A tryptophan on a helix, with small and nonpolar residues nearby and aspartates on either side, marks this site on a DUF4180 domain-containing protein from Bacteroidota. The binder is an antibody Fv.

Target sequence: MQIRYRNENGRSIALVEADSVIFNTVQDMLDVMVGCSWDGAEIIVIEEKHLLPEFFELKSGIAGEMLQKFSNYRLRLGIIGDFSKYDSKSLRDFIRESNRSERILFVESEEDLLRRLG

Starting design: VH: EVQLVESGGGLVQPGGSLRLSCVASGLTFEGFFFSWVRQAPGKGLEWVSAILWRFGFIYYSDSVKGRFTISRDSSMNTLYLQMDSLRVEDTAVYFCARLDLFDSEDDPSFHFTIAYWGQGTLVTVSS VL: QSVVTQPPSVSAAPGQKVTISCSGGSFDLGNGFISWYQQLPGTAPKLLIYDNSKRPSGIPDRFSGSKSGTSATLDITGLQTGDEADYYCGTVPPKKKSGVFGGGTKLTVL

Structure prediction before any mutation:
């Protein structure tokens, strides 16, 4: 895992780079949140492939637990991926509401993320 | 029940090398920085290095940067400090420590304090 | 060099109150959260106070801390001979990747 830092409009963004799943538990995410925050990041960006598939199954409770952690520490999360492949109505509604609140942003590209932060 | 036990201190000549170890027990590792803090004889405390146990976020003080290397072995629950190019001014008791996270009501950032200290290991750098 | 200043020593009789100060002109005590550590002779430091004024479990309430701007204090009431030690303030300022300690204060109980 490597972290690329970027500054956009005075905000420090940590972009997580890895080829596989790196967040097997909510605690793995918390450790990365602590480390990135120590380095001065306000926004953490990951890719869909960094998460276990269970994250996208709302009944698992994983997405809700992660949202609570980001809210508690006032950090923002961006997830870059192809979310059109998910047919669940409850998941689509969760993504729409999460994007409206801007705590977890589900976007299709880094460029789309930066546009929403702008 | 919580213990941090340092070892590997001793007498070494200037320019020499030494490796310190710290075995941790009864502690949670995830989400925590582990640190080396030193104290020269009759002097105060000085922060040396820190590492986040997972994912390898690392800090070094300017006085040791390029000479000391912090690392850990998760299978052995062991923190290391590799000390190279040692100088007389590196003579100190070296403490292993864990930084604990705490919440502050008025600031949503991560905040740290040193809640757990080992008993220290003495490093003497002398001709 | 440490930019966090403590008096080098303080003394008081048993049963009295002592106050140990910690101030930082150029280091950001205003944005940092102060911890206090007790180091008894020949031992490792022990956490007394964190988050400026909070006591960990097991620390008696005769130890108290406060912070105002770039200055912090540790108060010890009901002073006991077992309190004779070195006391350090320290902080880990947010997003600075470093920590700092004050120079330490030797408490003598007369």
């Amino acid at each position: 895992m490597q972290i690329r830092y970027r500054n956009e409009n005075g905000r420090s963004i940590a972009l997580v780079e890895a080829d596989s799943v790196i967040f097997n538990t909510v605690q793995d995410m918390l450790d990365v949140m602590v480390g990135c925050s120590w380095d001065g990041a306000e926004i953490i960006v990951i890719e869909e492939k960094h998460l276990l598939p269970e994250f996208f199954e709302l009944k698992s409770g994983i997405a809700g637990e992660m949202l609570q952690k980001f809210s508690n520490y006032r950090l923002r999360l961006g997830i870059i991926g192809d979310f059109s492949k998910y047919d669940s109505k409850s998941l689509r509604d969760f993504i729409r509401e999460s994007n409206r609140s801007e705590r977890i942003l589900f976007v299709e590209s880094e460029e789309d993320l930066l546009r929403r932060l702008g | 029940e919580v213990q941090l036990v340092e070892s590997g201190g001793g007498l070494v000549q200037p320019g020499g090398s030494l490796r310190l170890s710290c075995v941790a027990s009864g502690l949670t590792f995830e989400g925590f920085f582990f640190s080396w803090v030193r104290q020269a004889p009759g002097k105060g405390l000085e922060w040396v290095s820190a590492i986040l146990w997972r994912f390898g976020f690392i800090y070094y003080s300017d006085s040791v940067k390029g000479r000391f290397t912090i690392s850990r072995d998760s299978s052995m629950n062991t923190l290391y400090l590799q000390m190279d190019s040692l100088r007389v001014e590196d003579t100190a008791v070296y403490f292993c420590a864990r930084l604990d996270l705490f919440d502050s009501e008025d600031d949503p950032s991560f905040h740290f304090t040193i809640a757990y200290w080992g008993q220290g290991t003495l490093v003497t750098v002398s001709s | 060099q440490s930019v966090v200043t403590q008096p080098p020593s303080v003394s008081a009789a048993p049963g009295q109150k002592v106050t140990i100060s910690c101030s930082g002109g150029s280091f950001d005590l205003g944005n940092g959260f102060i911890s206090w550590y007790q180091q008894l002779p020949g031992t490792a430091p022990k956490l007394l106070i964190y988050d400026n004024s909070k006591r960990p479990s097991g620390i008696p309430d005769r130890f108290s801390g406060s912070k105002s701007g770039t200055s912090a204090t540790l108060d010890i009431t009901g002073l006991q001979t077992g309190d004779e030690a070195d006391y350090y303030c320290g902080t880990v300022p947010p997003k600075k990747k470093s920590g700092v300690f004050g120079g330490g204060t030797k408490l003598t109980v007369l």

All structures and binding outcomes here are computed, and none is measured. Numbering runs sequentially along each chain. Binder residues carry VH or VL, and unprefixed residues belong to the target. Each variant is built on and compared with the reference, the best design so far.

## Variant 1: VL K97I

Q: VL K97, in CDR-L3, lies against W38 and forms a salt bridge with D39. What does a swap to isoleucine do?

A: Predicted affinity is about the same, so the starting design remains the reference. Isoleucine keeps the W38 contact and loses D39, which suggests that the salt bridge contributes little.

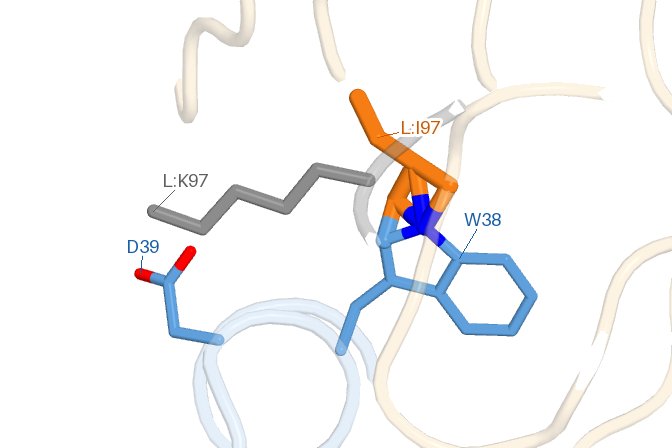
VL K97I beside W38 and D39, with the old side chain gray, the new one orange and target residues blue. Only one of the repeated predictions is pictured each time, with dashes for its possible hydrogen bonds; the discussion ignores those that don't recur across predictions.

## Variant 2: VH G31F

Q: The backbone of VH G31, in CDR-H1, hydrogen-bonds to D31. How does phenylalanine fare here?

A: It comes out roughly level in the prediction and is not kept. The hydrogen bond disappears and the ring only grazes Q27, apparently accommodated without adding much.

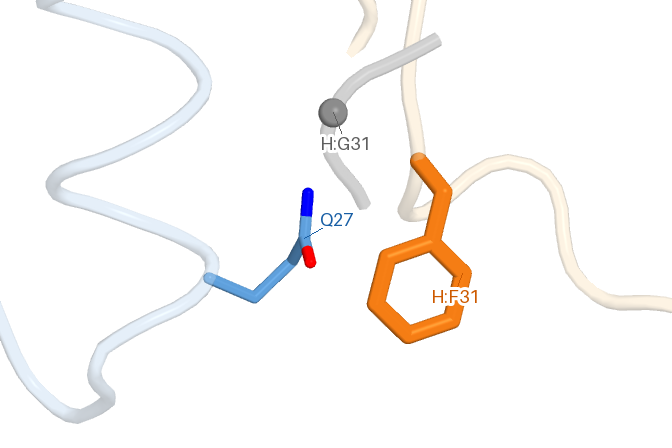
VH G31F near Q27, with the old binder overlaid on the new pose.

## Variant 3: VH R54Y

Q: VH R54, in CDR-H2, makes a salt bridge with D28. What follows when tyrosine replaces it?

A: Predicted affinity is far higher, and this variant becomes the reference. The tyrosine merely brushes D31. Elsewhere, VH F33 gains G35, VH A50 gains W38 and VH F57 gains V32, while VH F55 loses M1. The benefit may come from letting neighbouring residues settle against the helix.

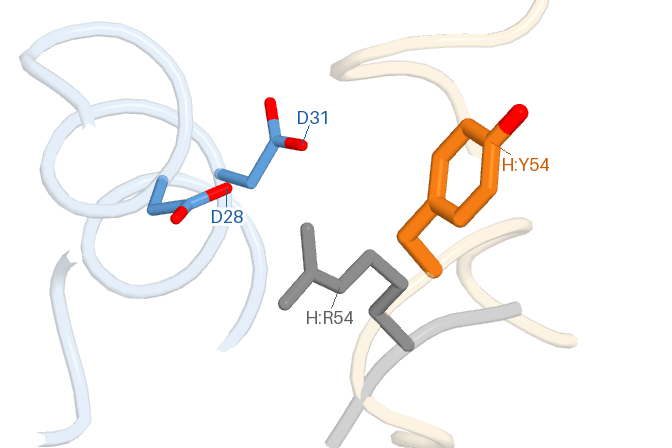
VH R54Y with D28 and D31.

## Variant 4: VH F57M/P108K

Q: VH F57, in CDR-H2, covers M1, I3, V32, G35 and C36. VH P108, in CDR-H3, touches E42 and R74 and shares a backbone hydrogen bond with L75. What if they become methionine and lysine?

A: The variant is a far poorer predicted binder and is dropped. No reliable pose emerges. Losing the broad ring or the proline's rigidity could each matter, but the pair cannot separate them.

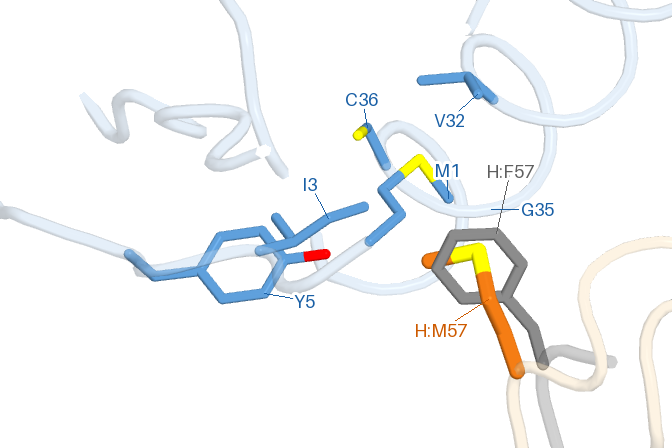
VH F57M with M1, I3, Y5, V32, G35 and C36.

## Variant 5: VH F112W

Q: VH F112, in CDR-H3, rests on V34, S37 and W38. How does tryptophan compare?

A: It comes out far behind in the prediction, and the reference stands. The indole keeps V34 and W38 but loses S37. VH L101 trades V34 for Y73, and framework residue VH W47 leaves W38, so the larger ring probably disturbs a close fit.

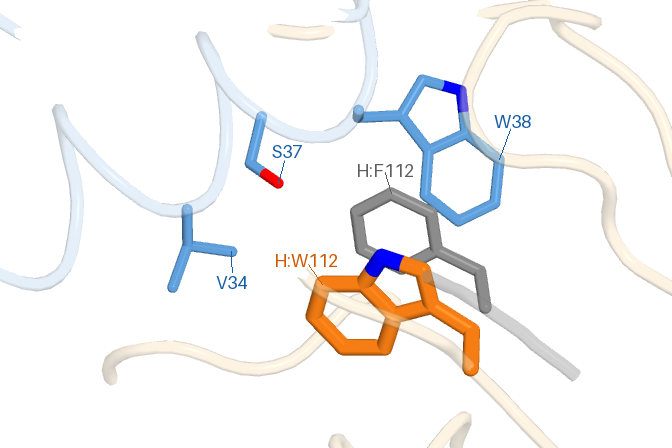
VH F112W against V34, S37 and W38.

## Variant 6: VH F33M

Q: VH F33, in CDR-H1, spans V34, G35 and W38. What is the effect of methionine?

A: Predicted affinity is much lower, so phenylalanine stays. Methionine reaches only W38, and the pose shifts. VH L52 gains V34 and W38, but the VH G31 hydrogen bond and the VH W47 contact go. The flat ring seems to help position the helix.

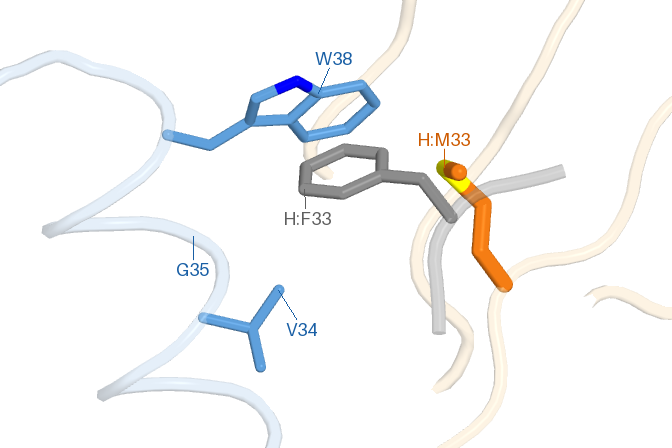
VH F33M beside V34, G35 and W38.

## Variant 7: VH F112Y

Q: Tyrosine adds a hydroxyl to VH F112, the ring on V34, S37 and W38. What results?

A: This is a much poorer predicted binder and is set aside. Like tryptophan, tyrosine loses S37, and both VH W47 and VH A50 part from W38. The two swaps suggest little spare room beyond phenylalanine.

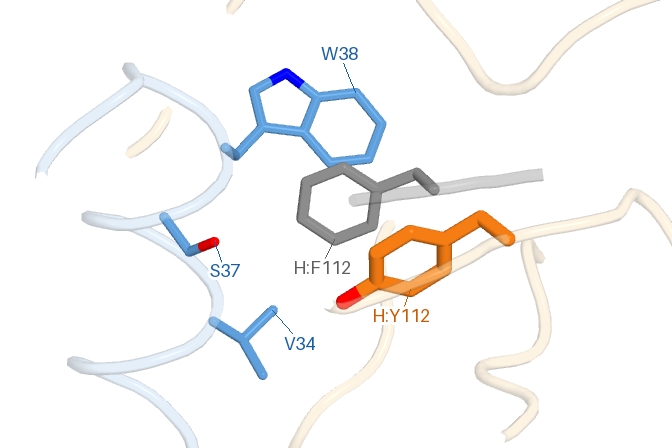
VH F112Y with V34, S37 and W38.

## Variant 8: VH F57I/S104F

Q: VH F57 lies across M1, I3 and the helix, while VH S104, in CDR-H3, just reaches R74. How do isoleucine and phenylalanine do in their places?

A: They fall far behind in the prediction, and neither is kept. The complex cannot be modelled with confidence. Branched isoleucine may suit the ring's patch poorly, though neither swap is tested alone.

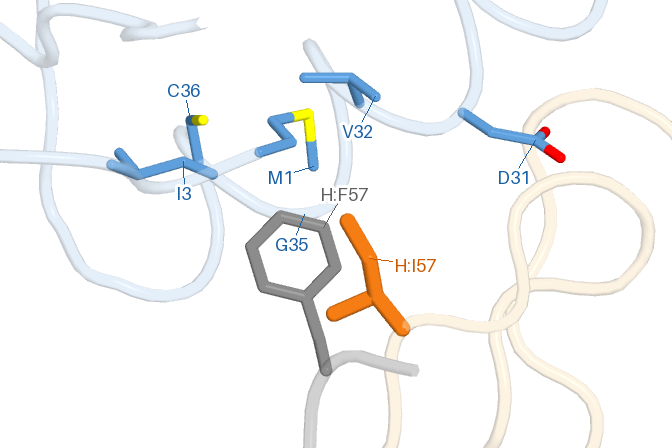
VH F57I with M1, I3, D31, V32, G35 and C36.

## Variant 9: VH G31V

Q: VH G31 still makes its backbone hydrogen bond to D31. What does valine do there?

A: Predicted affinity is far lower, and glycine remains. Valine meets L30 and V34, but the bond is lost, as are the contacts of VH F33 with G35 and VH A50 with W38. Phenylalanine loses the same bond without penalty on the earlier reference, so valine's branching near the backbone, or the changed background, is a likelier cause.

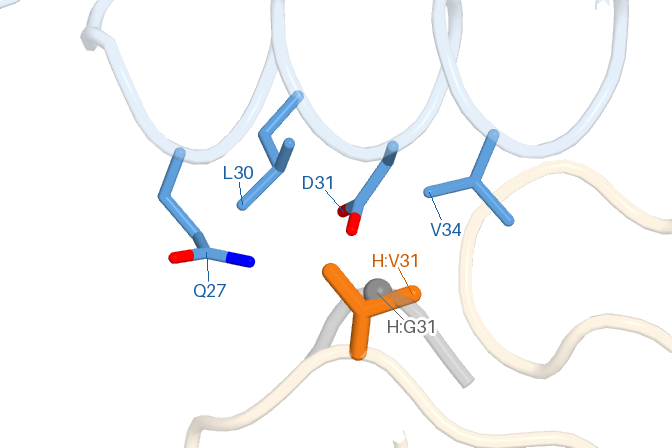
VH G31V among Q27, L30, D31 and V34.

## Variant 10: VH L101V/VL K97D

Q: VH L101, in CDR-H3, contacts V34, and VL K97 now only skims W38 and D39. What happens with valine and aspartate, respectively?

A: The pair comes out ahead in the prediction, and both swaps join VH R54Y in the reference. Valine keeps V34, while the aspartate has no consistent target contact. The contacts do not explain the gain, and neither swap can take sole credit.

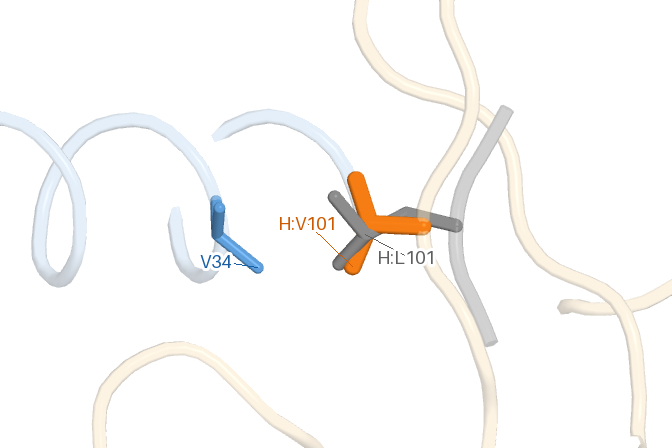
VH L101V next to V34.

## Variant 11: VH F57Y

Q: VH F57 sits on M1, I3, V32, G35 and C36. What does an added hydroxyl change?

A: The result is a far poorer predicted binder, leaving the reference as it is. There is no trustworthy pose to inspect, but burying a hydroxyl in this largely nonpolar patch is plausibly costly.

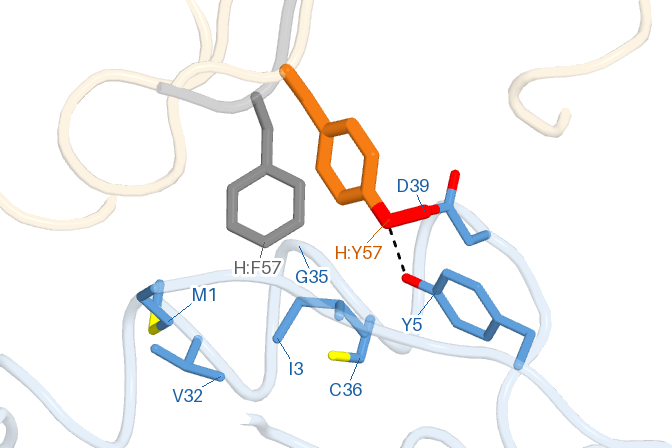
VH F57Y with M1, I3, Y5, V32, G35, C36 and D39.

## Variant 12: VH F57M

Q: How does methionine fare as the only swap, on the same patch that VH F57 covers?

A: Predicted affinity is lower, and the swap is discarded. Methionine retains only G35. VH F55 gains F23 and VH S109 hydrogen-bonds to the A41 backbone, apparently without compensating. Taken with tyrosine, this suggests that the patch prefers a ring that is wholly nonpolar.

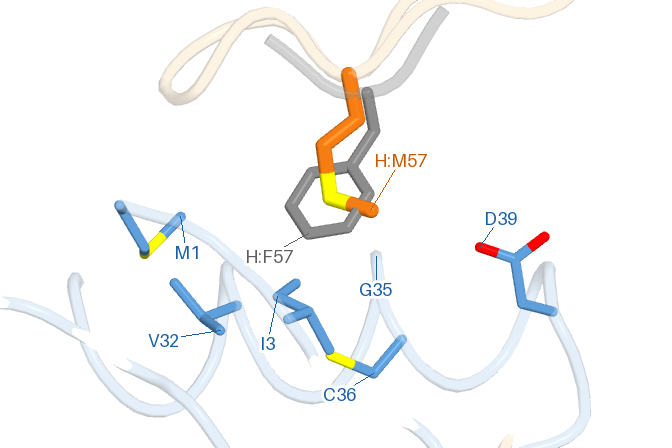
VH F57M with M1, I3, V32, G35, C36 and D39.

## Variant 13: VH D103V

Q: VH D103, in CDR-H3, touches Y73 and R74 and hydrogen-bonds to the R74 backbone. Where does valine leave the design?

A: It is a better predicted binder and the new reference. Valine contacts only Y73. Elsewhere, VH P108 leaves R74, the VH G31 hydrogen bond goes, and VH E30 nears the like charges of D28 and D31. These changes do not account for the gain, though valine may be cheaper to bury against Y73 than a carboxylate.

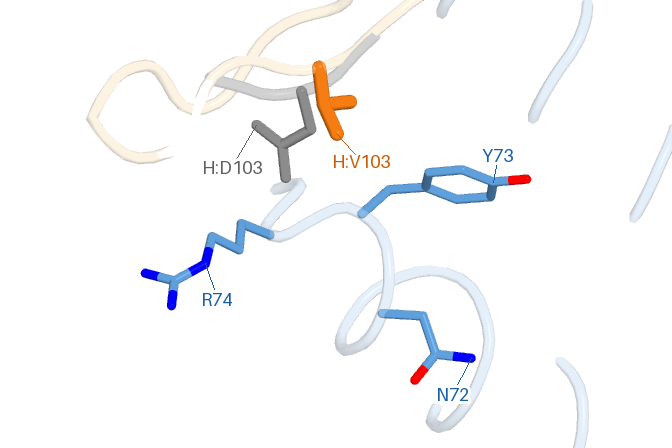
VH D103V beside N72, Y73 and R74.

## Variant 14: VH L99Y

Q: VH L99, in CDR-H3, leans on W38. How does tyrosine compare as a partner?

A: It comes out behind in the prediction, so leucine stays. Tyrosine still touches W38, and VL V92 now does too. The contacts leave the decline unexplained, although the extra bulk or polarity may fit less well.

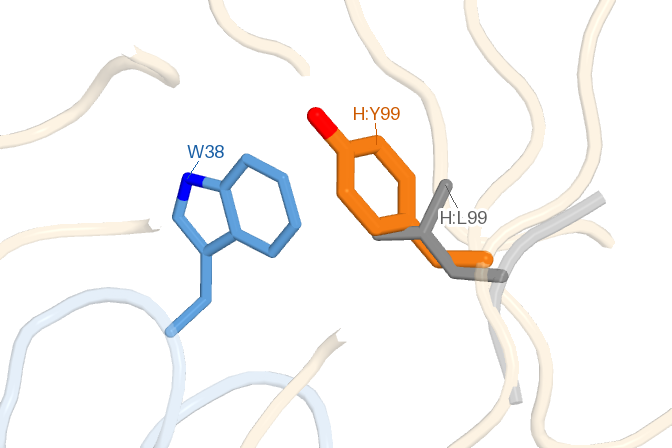
VH L99Y against W38.

## Variant 15: VH F110L

Q: VH F110, in CDR-H3, nestles among M33, V34, Y73 and L75, with its backbone hydrogen-bonded to S37. What does leucine give?

A: Predicted affinity is lower, and the reference holds. Leucine touches V34, S37, Y73 and L75 but loses M33 and the hydrogen bond. VH V101 leaves V34, although VH G31 regains its bond. The smaller side chain probably fills this space less completely.

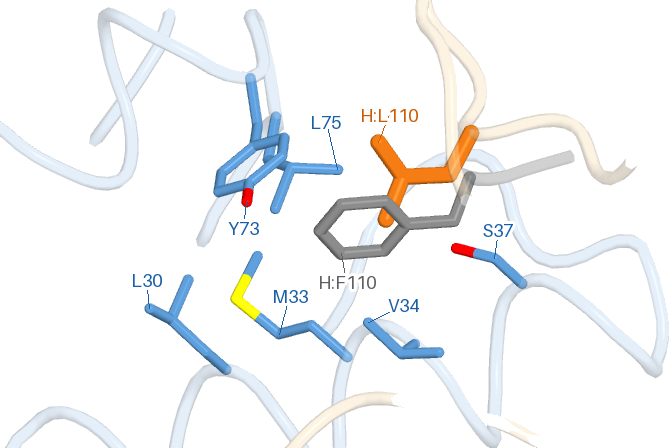
VH F110L among L30, M33, V34, S37, Y73 and L75.

## What the target wants

The best design carries VH R54Y/L101V/D103V and VL K97D. It is a far better predicted binder than the start, with a confidently modelled interface.

Final design: VH: EVQLVESGGGLVQPGGSLRLSCVASGLTFEGFFFSWVRQAPGKGLEWVSAILWYFGFIYYSDSVKGRFTISRDSSMNTLYLQMDSLRVEDTAVYFCARLDVFVSEDDPSFHFTIAYWGQGTLVTVSS VL: QSVVTQPPSVSAAPGQKVTISCSGGSFDLGNGFISWYQQLPGTAPKLLIYDNSKRPSGIPDRFSGSKSGTSATLDITGLQTGDEADYYCGTVPPKKDSGVFGGGTKLTVL

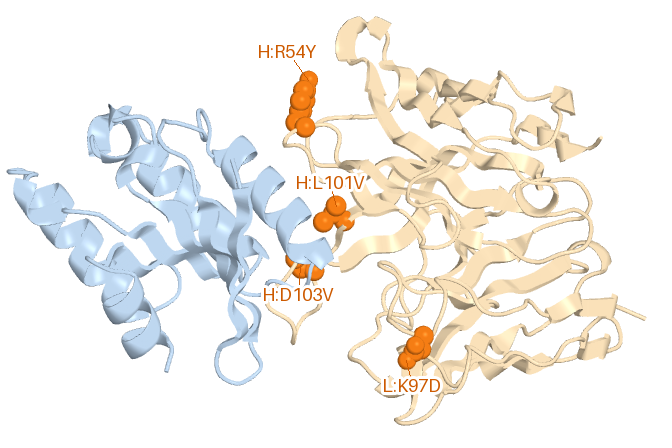
The final complex, with the target pale blue, the binder pale orange and side chains that differ from the start as orange spheres.

The predictions favor a close, mostly nonpolar fit around V34, G35 and W38. Phenylalanine is preferred over every alternative tried at VH 33 and VH 112 on the helix, VH 57 by M1 and I3, and VH 110 between M33 and Y73. W38 is also surrounded by VH W47, VH A50, VH Y59, VL P93 and VH L99, where leucine is favored over tyrosine.

At the edges, the predictions favor tyrosine at VH 54 and valine at VH 103 over the original charged residues, even at the cost of a salt bridge or hydrogen bond. VH V101 and VL D97 are supported only as a pair. The swaps to avoid are valine at VH 31 and those that enlarge the central phenylalanines, add a hydroxyl to them or replace them with aliphatic chains.